# Substitutions in a minibinder against a DUF1488 family protein

The starting design is an 81-residue minibinder that lays two helices across the strands and adjoining loops of its target, a DUF1488 family protein from Pseudomonadota. Every structure and effect described here is computed, and none has been confirmed by experiment.

Target: MCTSIVEITEAEGMAKRGDEWFPLTQAVVAYDHARHAPLGDVITLDFFNRHLDAGARAGVEITLESAKALRAALDRAIAAAEYEEAEVRGKRATPSGLRSRQDQLLDA

Starting binder: SREALEAAFRRELGRAYGLLSSATRLVASSPSLRPRQDEFYSKGMLIIFRAMDRYPDDPEAFYRLAEREILRLLAEFLAAQ

Predicted complex (target, then binder):
């Protein structure tokens, strides 16, 4: 039995299946033979809720190339989000930038 | 060590997922069972999650439980065709 490529991580959020949203507990990332896409081997992304029935799964099958592009987009979005969080923390400790003049005058 | 335990667990997880993937292909090869392959796969992943919960510190016991339950699920599906 060959060992398959699979990664499981915690995931907190919501996923949509059809017209319904369900809460998540895990994401499963694998490289495996596609079950639906006519693409041979693919990256699969499956989002689950372990406390709901087996139907609570949202998934995709994408090429390795598409997965690399997705990773790059996620990296950029995460970096931007982390920058924004650091800006908020900096404004709390040392207000600066384009915050209103009123906010600066009312520093605690 | 925690790193050695984590590495062993990742290896056994790969084995369990590989078994599930192979079993799912078998289900998909049967015309009567093929419409249920996603149901089978999803139930198989729930088995893996439960086995991880049951044996978080024993990768070999994790695999044995996952293997047993996946094969039982497969037998149930095959009996229903």
């Amino acid at each position: 039995m060959c060992t398959s490529i699979v990664e499981i991580t915690e995931a907190e959020g919501m996923a949509k299946r059809g017209d319904e949203w369900f809460p998540l507990t895990q994401a499963v990332v694998a490289y495996d033979h596609a079950r639906h896409a006519p693409l041979g081997d693919v990256i699969t992304l499956d989002f689950f809720n372990r406390h709901l029935d087996a139907g609570a799964r949202a998934g995709v099958e994408i090429t390795l190339e598409s997965a690399k592009a997705l990773r790059a987009a996620l990296d950029r979005a995460i970096a931007a989000a982390e920058y924004e969080e650091a800006e908020v923390r900096g404004k709390r400790a040392t207000p600066s930038g384009l915050r209103s003049r009123q906010d600066q005058l009312l520093d605690a | 060590s925690r790193e050695a335990l984590e590495a062993a667990f990742r290896r056994e997880l790969g084995r369990a997922y590989g078994l599930l993937s192979s079993a799912t292909r078998l289900v998909a090869s049967s015309p009567s069972l093929r419409p249920r392959q996603d149901e089978f796969y999803s139930k198989g992943m729930l088995i893996i999650f439960r086995a991880m919960d049951r044996y978080p510190d024993d990768p070999e016991a994790f695999y044995r439980l996952a293997e047993r339950e996946i094969l039982r699920l497969l037998a149930e599906f095959l009996a229903a065709q």

Binder helix 1 rests L13 and Y17 on the target's V6, while helix 2 sets M45 and F49 against the target's V28 and F48. Around these contacts, binder R10, D38 and D53 form salt bridges. Each variant is compared with the parent sequence, meaning the best design so far. Substitutions always refer to the binder.

## R10H/Y17L

In helix 1, R10 forms a salt bridge with target E7, and Y17 lies on target V6 and A30. Does R10H/Y17L gain or lose predicted affinity?

It loses affinity in the model. H10 hydrogen-bonds to E7 and the V6 backbone but makes no salt bridge, while L17 touches S4 and V6 without reaching A30. Either the missing charge or the smaller side chain could be responsible.

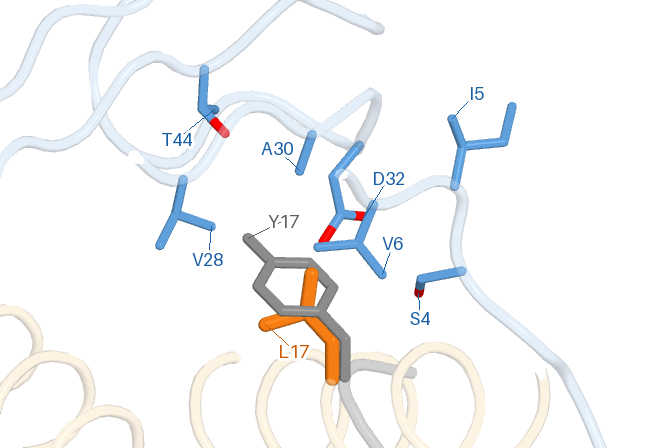
Y17L near target S4, V6, A30 and D32, with the old side chain gray, the new one orange and target residues blue. Dashes in these pictures mark polar contacts in a single prediction; the description keeps to bonds found in a majority of the models.

## S42M/M52F

In helix 2, S42 hydrogen-bonds to target R57 and the A54 backbone, and M52 only grazes target I8. Is this variant expected to bind better or worse?

Worse; predicted binding drops. M42 meets target F48, A54 and R57, but F52 finds no lasting partner, and binder L46 and F49 each lose a contact. The added bulk may disturb the seating of the helix.

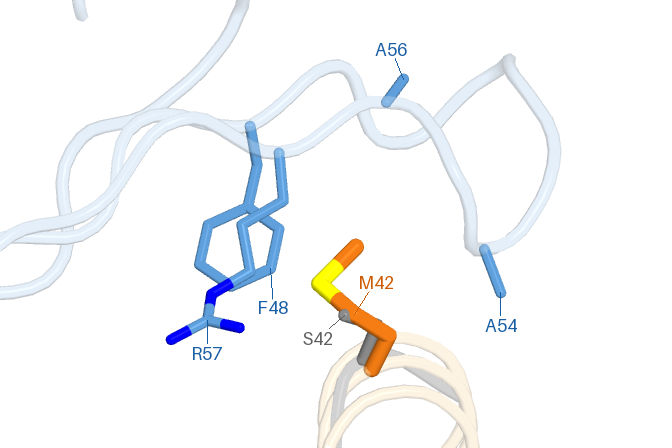
S42M beside target F48, A54 and R57.

## R25Y/D38H

R25 in helix 1 leans on target H33. D38 in helix 2 forms salt bridges with target R35 and R57 and hydrogen-bonds to H36. Is modelled binding tightened or loosened?

Loosened, by the look of it. Y25 stays on H33 and adds a backbone hydrogen bond, but H38 makes only a hydrogen bond to R57. Histidine may be a poor fit between these arginines.

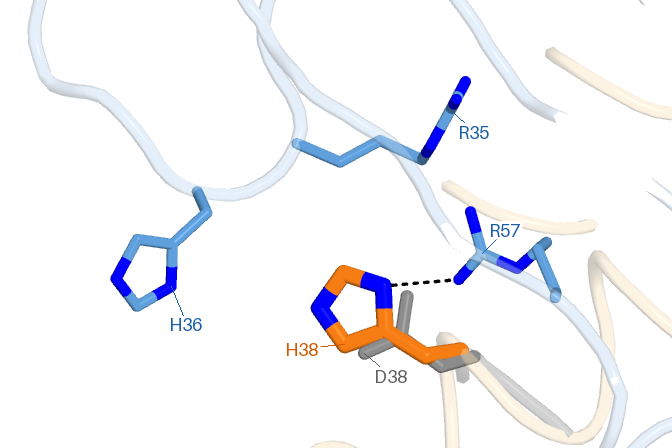
D38H among target R35, H36 and R57.

## R15K/R25Y

R15 in helix 1 just brushes target T3, and R25 rests on target H33. Does predicted affinity rise or fall?

Neither; it stays about level. K15 and Y25 make only glancing contacts. Since R25Y seems tolerated here, D38H becomes the likelier cause of the previous loss.

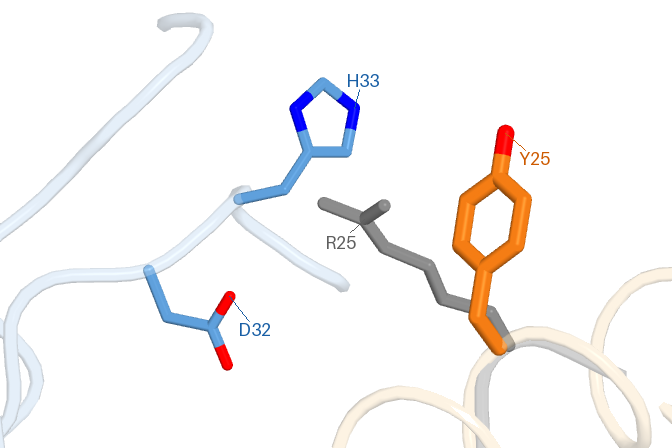
R25Y near target D32 and H33.

## L13Y/G14V

In helix 1, L13 lies against target V6 and I8, and G14 makes a backbone hydrogen bond with target S4. Should the variant bind better or worse?

Better; predicted binding improves. Y13 spans V6, E7 and I8 and hydrogen-bonds to the I8 backbone, while V14 covers S4 and V6. Binder Y17 also picks up S4 and a hydrogen bond to D32. Fuller coverage of this strand probably helps, and L13Y/G14V is carried forward in the parent sequence.

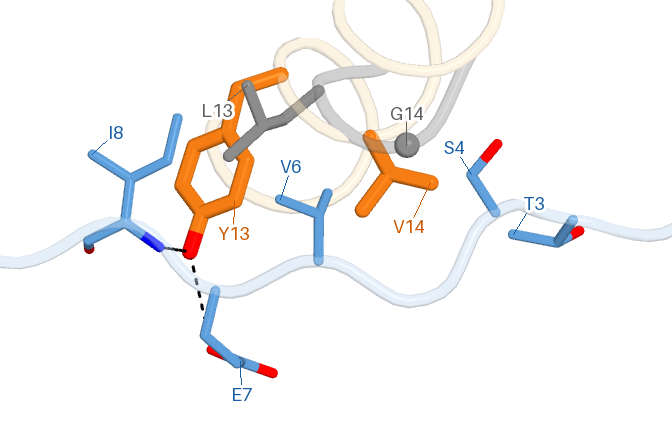
L13Y/G14V along target S4, V6, E7 and I8.

## Y17R/S42A

Y17 now covers target S4, V6, A30 and D32, while S42 touches target A54 and hydrogen-bonds to R57. Does the model tighten or loosen binding?

It loosens it considerably. R17 gains a salt bridge to D32 but gives up S4 and A30 and sits near the like charge of target R35. A42 keeps only A54. A flexible, charged chain may be a poor replacement for the ring.

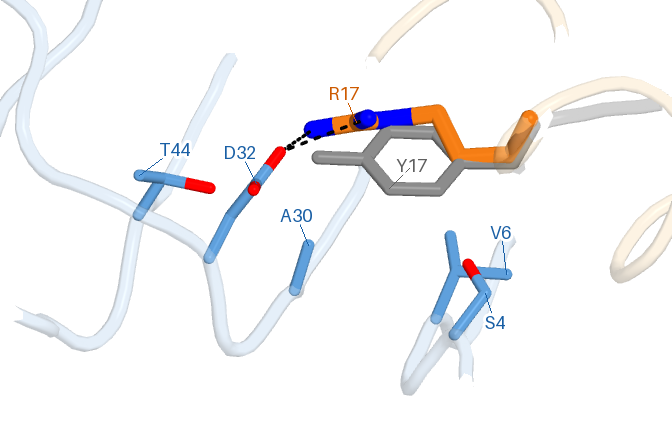
Y17R over target S4, V6, A30 and D32.

## R25N/S42A

R25 rests on target H33, and S42 contacts target A54 and R57. Is affinity predicted to be gained or lost?

It is gained. N25 hydrogen-bonds to target R35, which binder S21 and T24 now also engage, and A42 stays against A54. Helix 1's new hold on R35 may outweigh the contacts that binder D38 and Y41 lose with it. R25N/S42A joins the parent sequence, and its result points to Y17R as the cause of the previous drop.

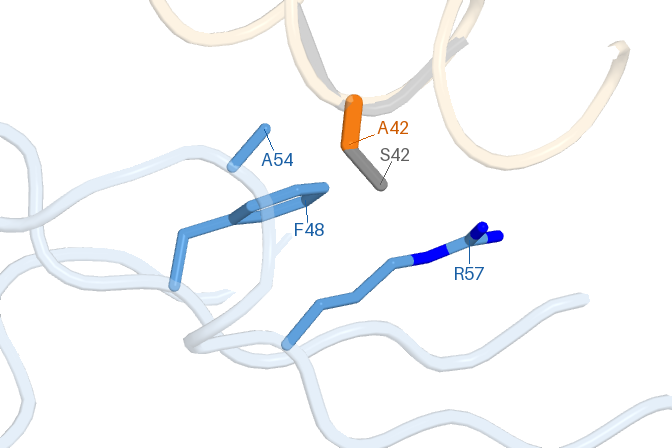
S42A beside target F48, A54 and R57.

## Y17R/G18R

Y17 spreads from target S4 to D32, while its neighbor G18 hardly reaches S4. Is predicted binding better or worse with two arginines?

Far worse in the model. R17 again pairs with D32 and loses S4 and A30, while R18 hydrogen-bonds to S4. Both Y17R variants fall sharply, suggesting that a salt bridge cannot replace tyrosine's broad contact.

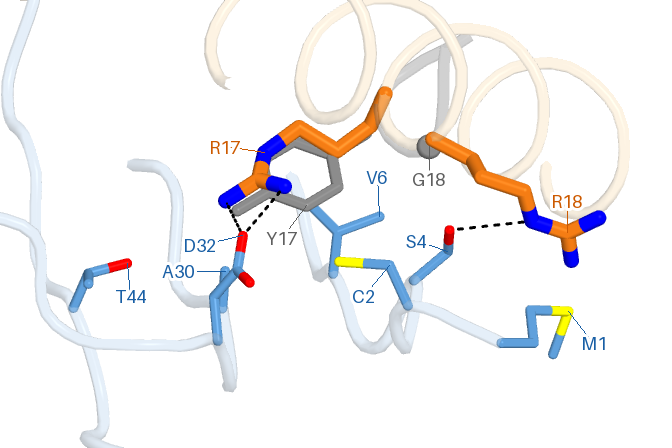
Y17R/G18R near target S4, V6, A30 and D32.

## Q37R/L46F

In helix 2, Q37 lies against target R35, and L46 nestles among target R50, D53 and A54. Is binding expected to tighten or loosen?

The prediction loosens sharply. R37 hydrogen-bonds to target H36 and the R35 backbone, and F46 adds L52. However, the binder's own R50 loses its hydrogen bonds to the backbone of target R50 and L52. The ring may crowd that loop, and R37 adds positive charge near R35.

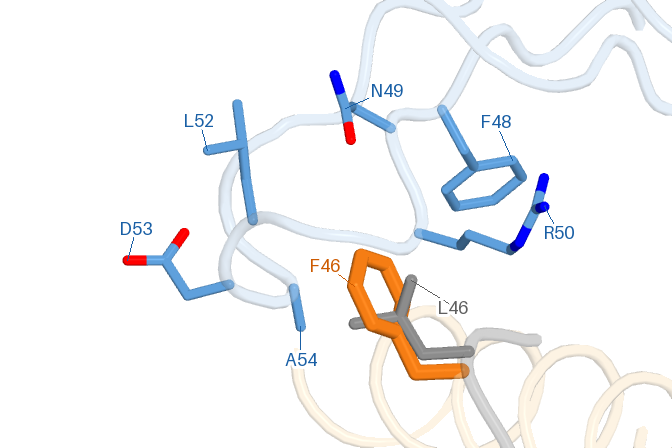
L46F against the target stretch from F48 to A54.

## L46W/F49Y

L46 sits on that same target loop, and F49, a turn further along, touches target I8, Q26, V28, F48 and R50. Does computed affinity go up or down?

It goes down a long way. W46 trades leucine's packing for a hydrogen bond to the L52 backbone, Y49 loses V28, and binder R50 again lets go of the loop. Tryptophan may be too large, and the tyrosine hydroxyl may not suit a mostly nonpolar site.

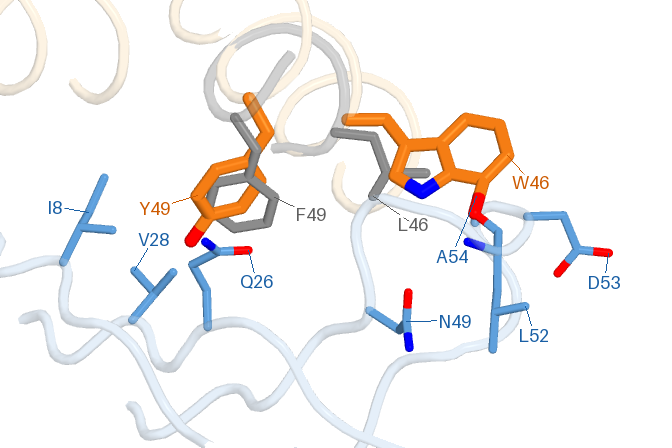
L46W/F49Y near target I8, Q26, V28, L52 and A54.

## S21Y/Q37D

S21 in helix 1 hydrogen-bonds to target D32 and, through a backbone bond, to R35. Q37 also touches R35. Is the variant predicted to bind better or worse?

Much worse, according to the model. D37 forms a salt bridge with R35, but Y21 merely lies against D32, without either hydrogen bond. A small polar residue probably fits position 21 better, though Q37D may share the blame.

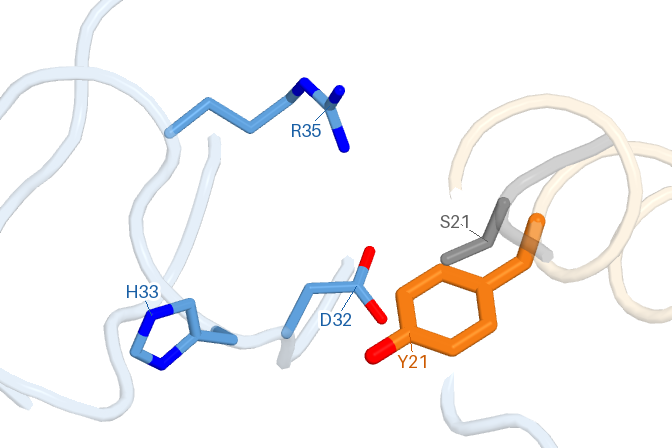
S21Y beside target D32, H33 and R35.

## D38L/F49L

D38 contacts target H36 and pairs with R57, while F49 reaches from target I8 to R50. Is modelled binding tightened or loosened?

Seemingly neither, so the parent sequence stays. L38 moves against R35, L49 retains I8, Q26 and F48, and binder Y41 regains a hydrogen bond to target D46. The salt bridge and the aromatic ring both appear dispensable here, so lost charge alone may not explain the D38H result.

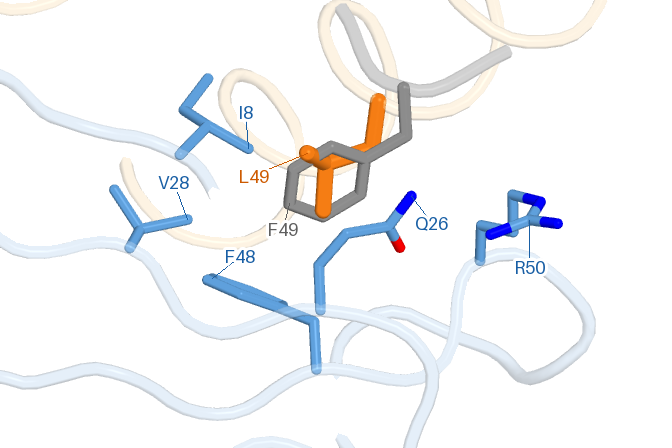
F49L among target I8, Q26, V28, F48 and R50.

## A42L/L46F

A42 touches only target A54, and L46 touches target R50, D53 and A54. Is there a predicted gain or loss of affinity?

There is a large loss. L42 reaches F48, G55 and R57, and F46 shifts toward N49 and L52, leaving neither on A54. Two larger side chains may push the helix out of its close fit with the loop.

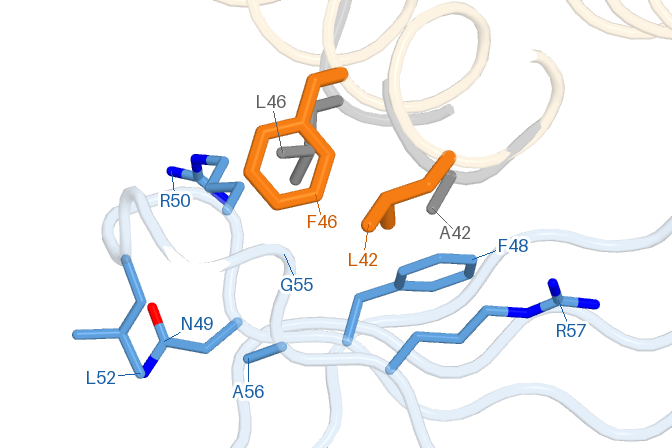
A42L/L46F near target F48, R50, L52, G55 and R57.

## A42L/F49Y

A42 rests on target A54, and F49 covers the patch around target I8, V28 and F48. Is this variant expected to bind better or worse?

Predicted binding drops steeply. L42 again leaves A54, Y49 loses V28, and binder R50 loses its hydrogen bonds to the loop. Leucine at 49 also missed V28 without apparent cost, so crowding or the added hydroxyl is a likelier explanation.

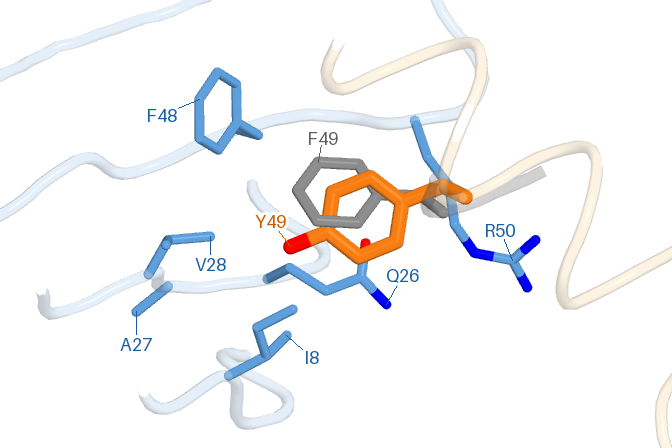
F49Y among target I8, Q26, V28, F48 and R50.

## Y13L/V27I

Y13 runs along target V6, E7 and I8, whereas V27 in helix 1 has no consistent target contact. Does the prediction tighten or loosen?

It loosens. L13 touches only I8 and lacks the backbone hydrogen bond, and binder V14 slips off V6. I27 stays out of the interface, so losing the tyrosine is the probable cause.

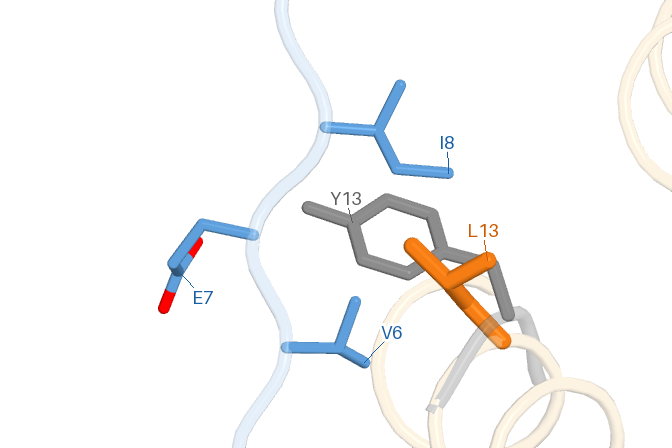
Y13L beside target V6, E7 and I8.

## L46F/F49M

L46 lies on the target loop at R50, D53 and A54, with F49 on the adjacent strands. Does the variant gain or lose predicted affinity?

It loses a great deal. F46 touches more of the loop than leucine does, but M49 drops I8 and V28. Every variant with a ring at 46 falls sharply, which suggests a size limit, although each carries a second substitution.

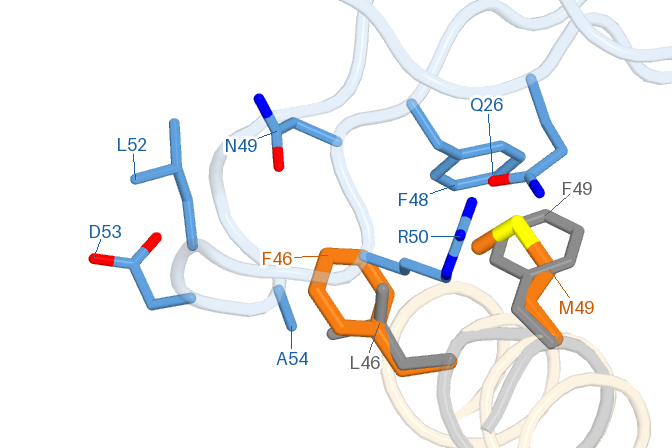
L46F/F49M near target Q26, F48, R50, L52 and A54.

## What this target wants from a binder

The best design carries L13Y/G14V/R25N/S42A. It is predicted to bind better than the start, with a confidently modelled interface.

Final binder: SREALEAAFRREYVRAYGLLSSATNLVASSPSLRPRQDEFYAKGMLIIFRAMDRYPDDPEAFYRLAEREILRLLAEFLAAQ

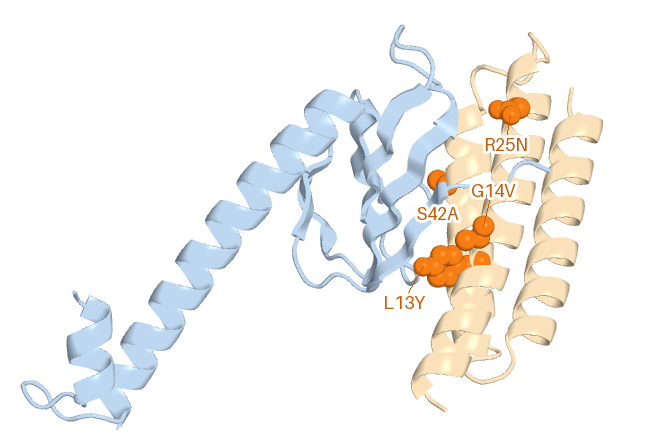
The final complex, with the target pale blue, the binder pale orange and side chains that differ from the start as orange spheres.

On helix 1, the predictions favor broad coverage of the target strand from S4 to I8, using tyrosine at 13 and 17 and valine at 14. Both tyrosines combine packing with a hydrogen bond. Small polar side chains at 21 and 25 suit target D32 and R35, and R10 supplies a charge partner for target E7.

On helix 2, they favor a small residue at 42 and leucine at 46 against the loop around target A54. M45 and a nonpolar residue at 49, phenylalanine or apparently leucine, cover the patch around target F48. Binder R50 and D53 hold the loop at target R50, while position 38 seems to accept aspartate or leucine.

The predictions discourage arginine at 17, bulk at 21 or 42, rings at 46 and tyrosine at 49, with the caveat that all were tried in pairs. Keeping the helices closely seated appears to matter more than adding a salt bridge or extra contacts.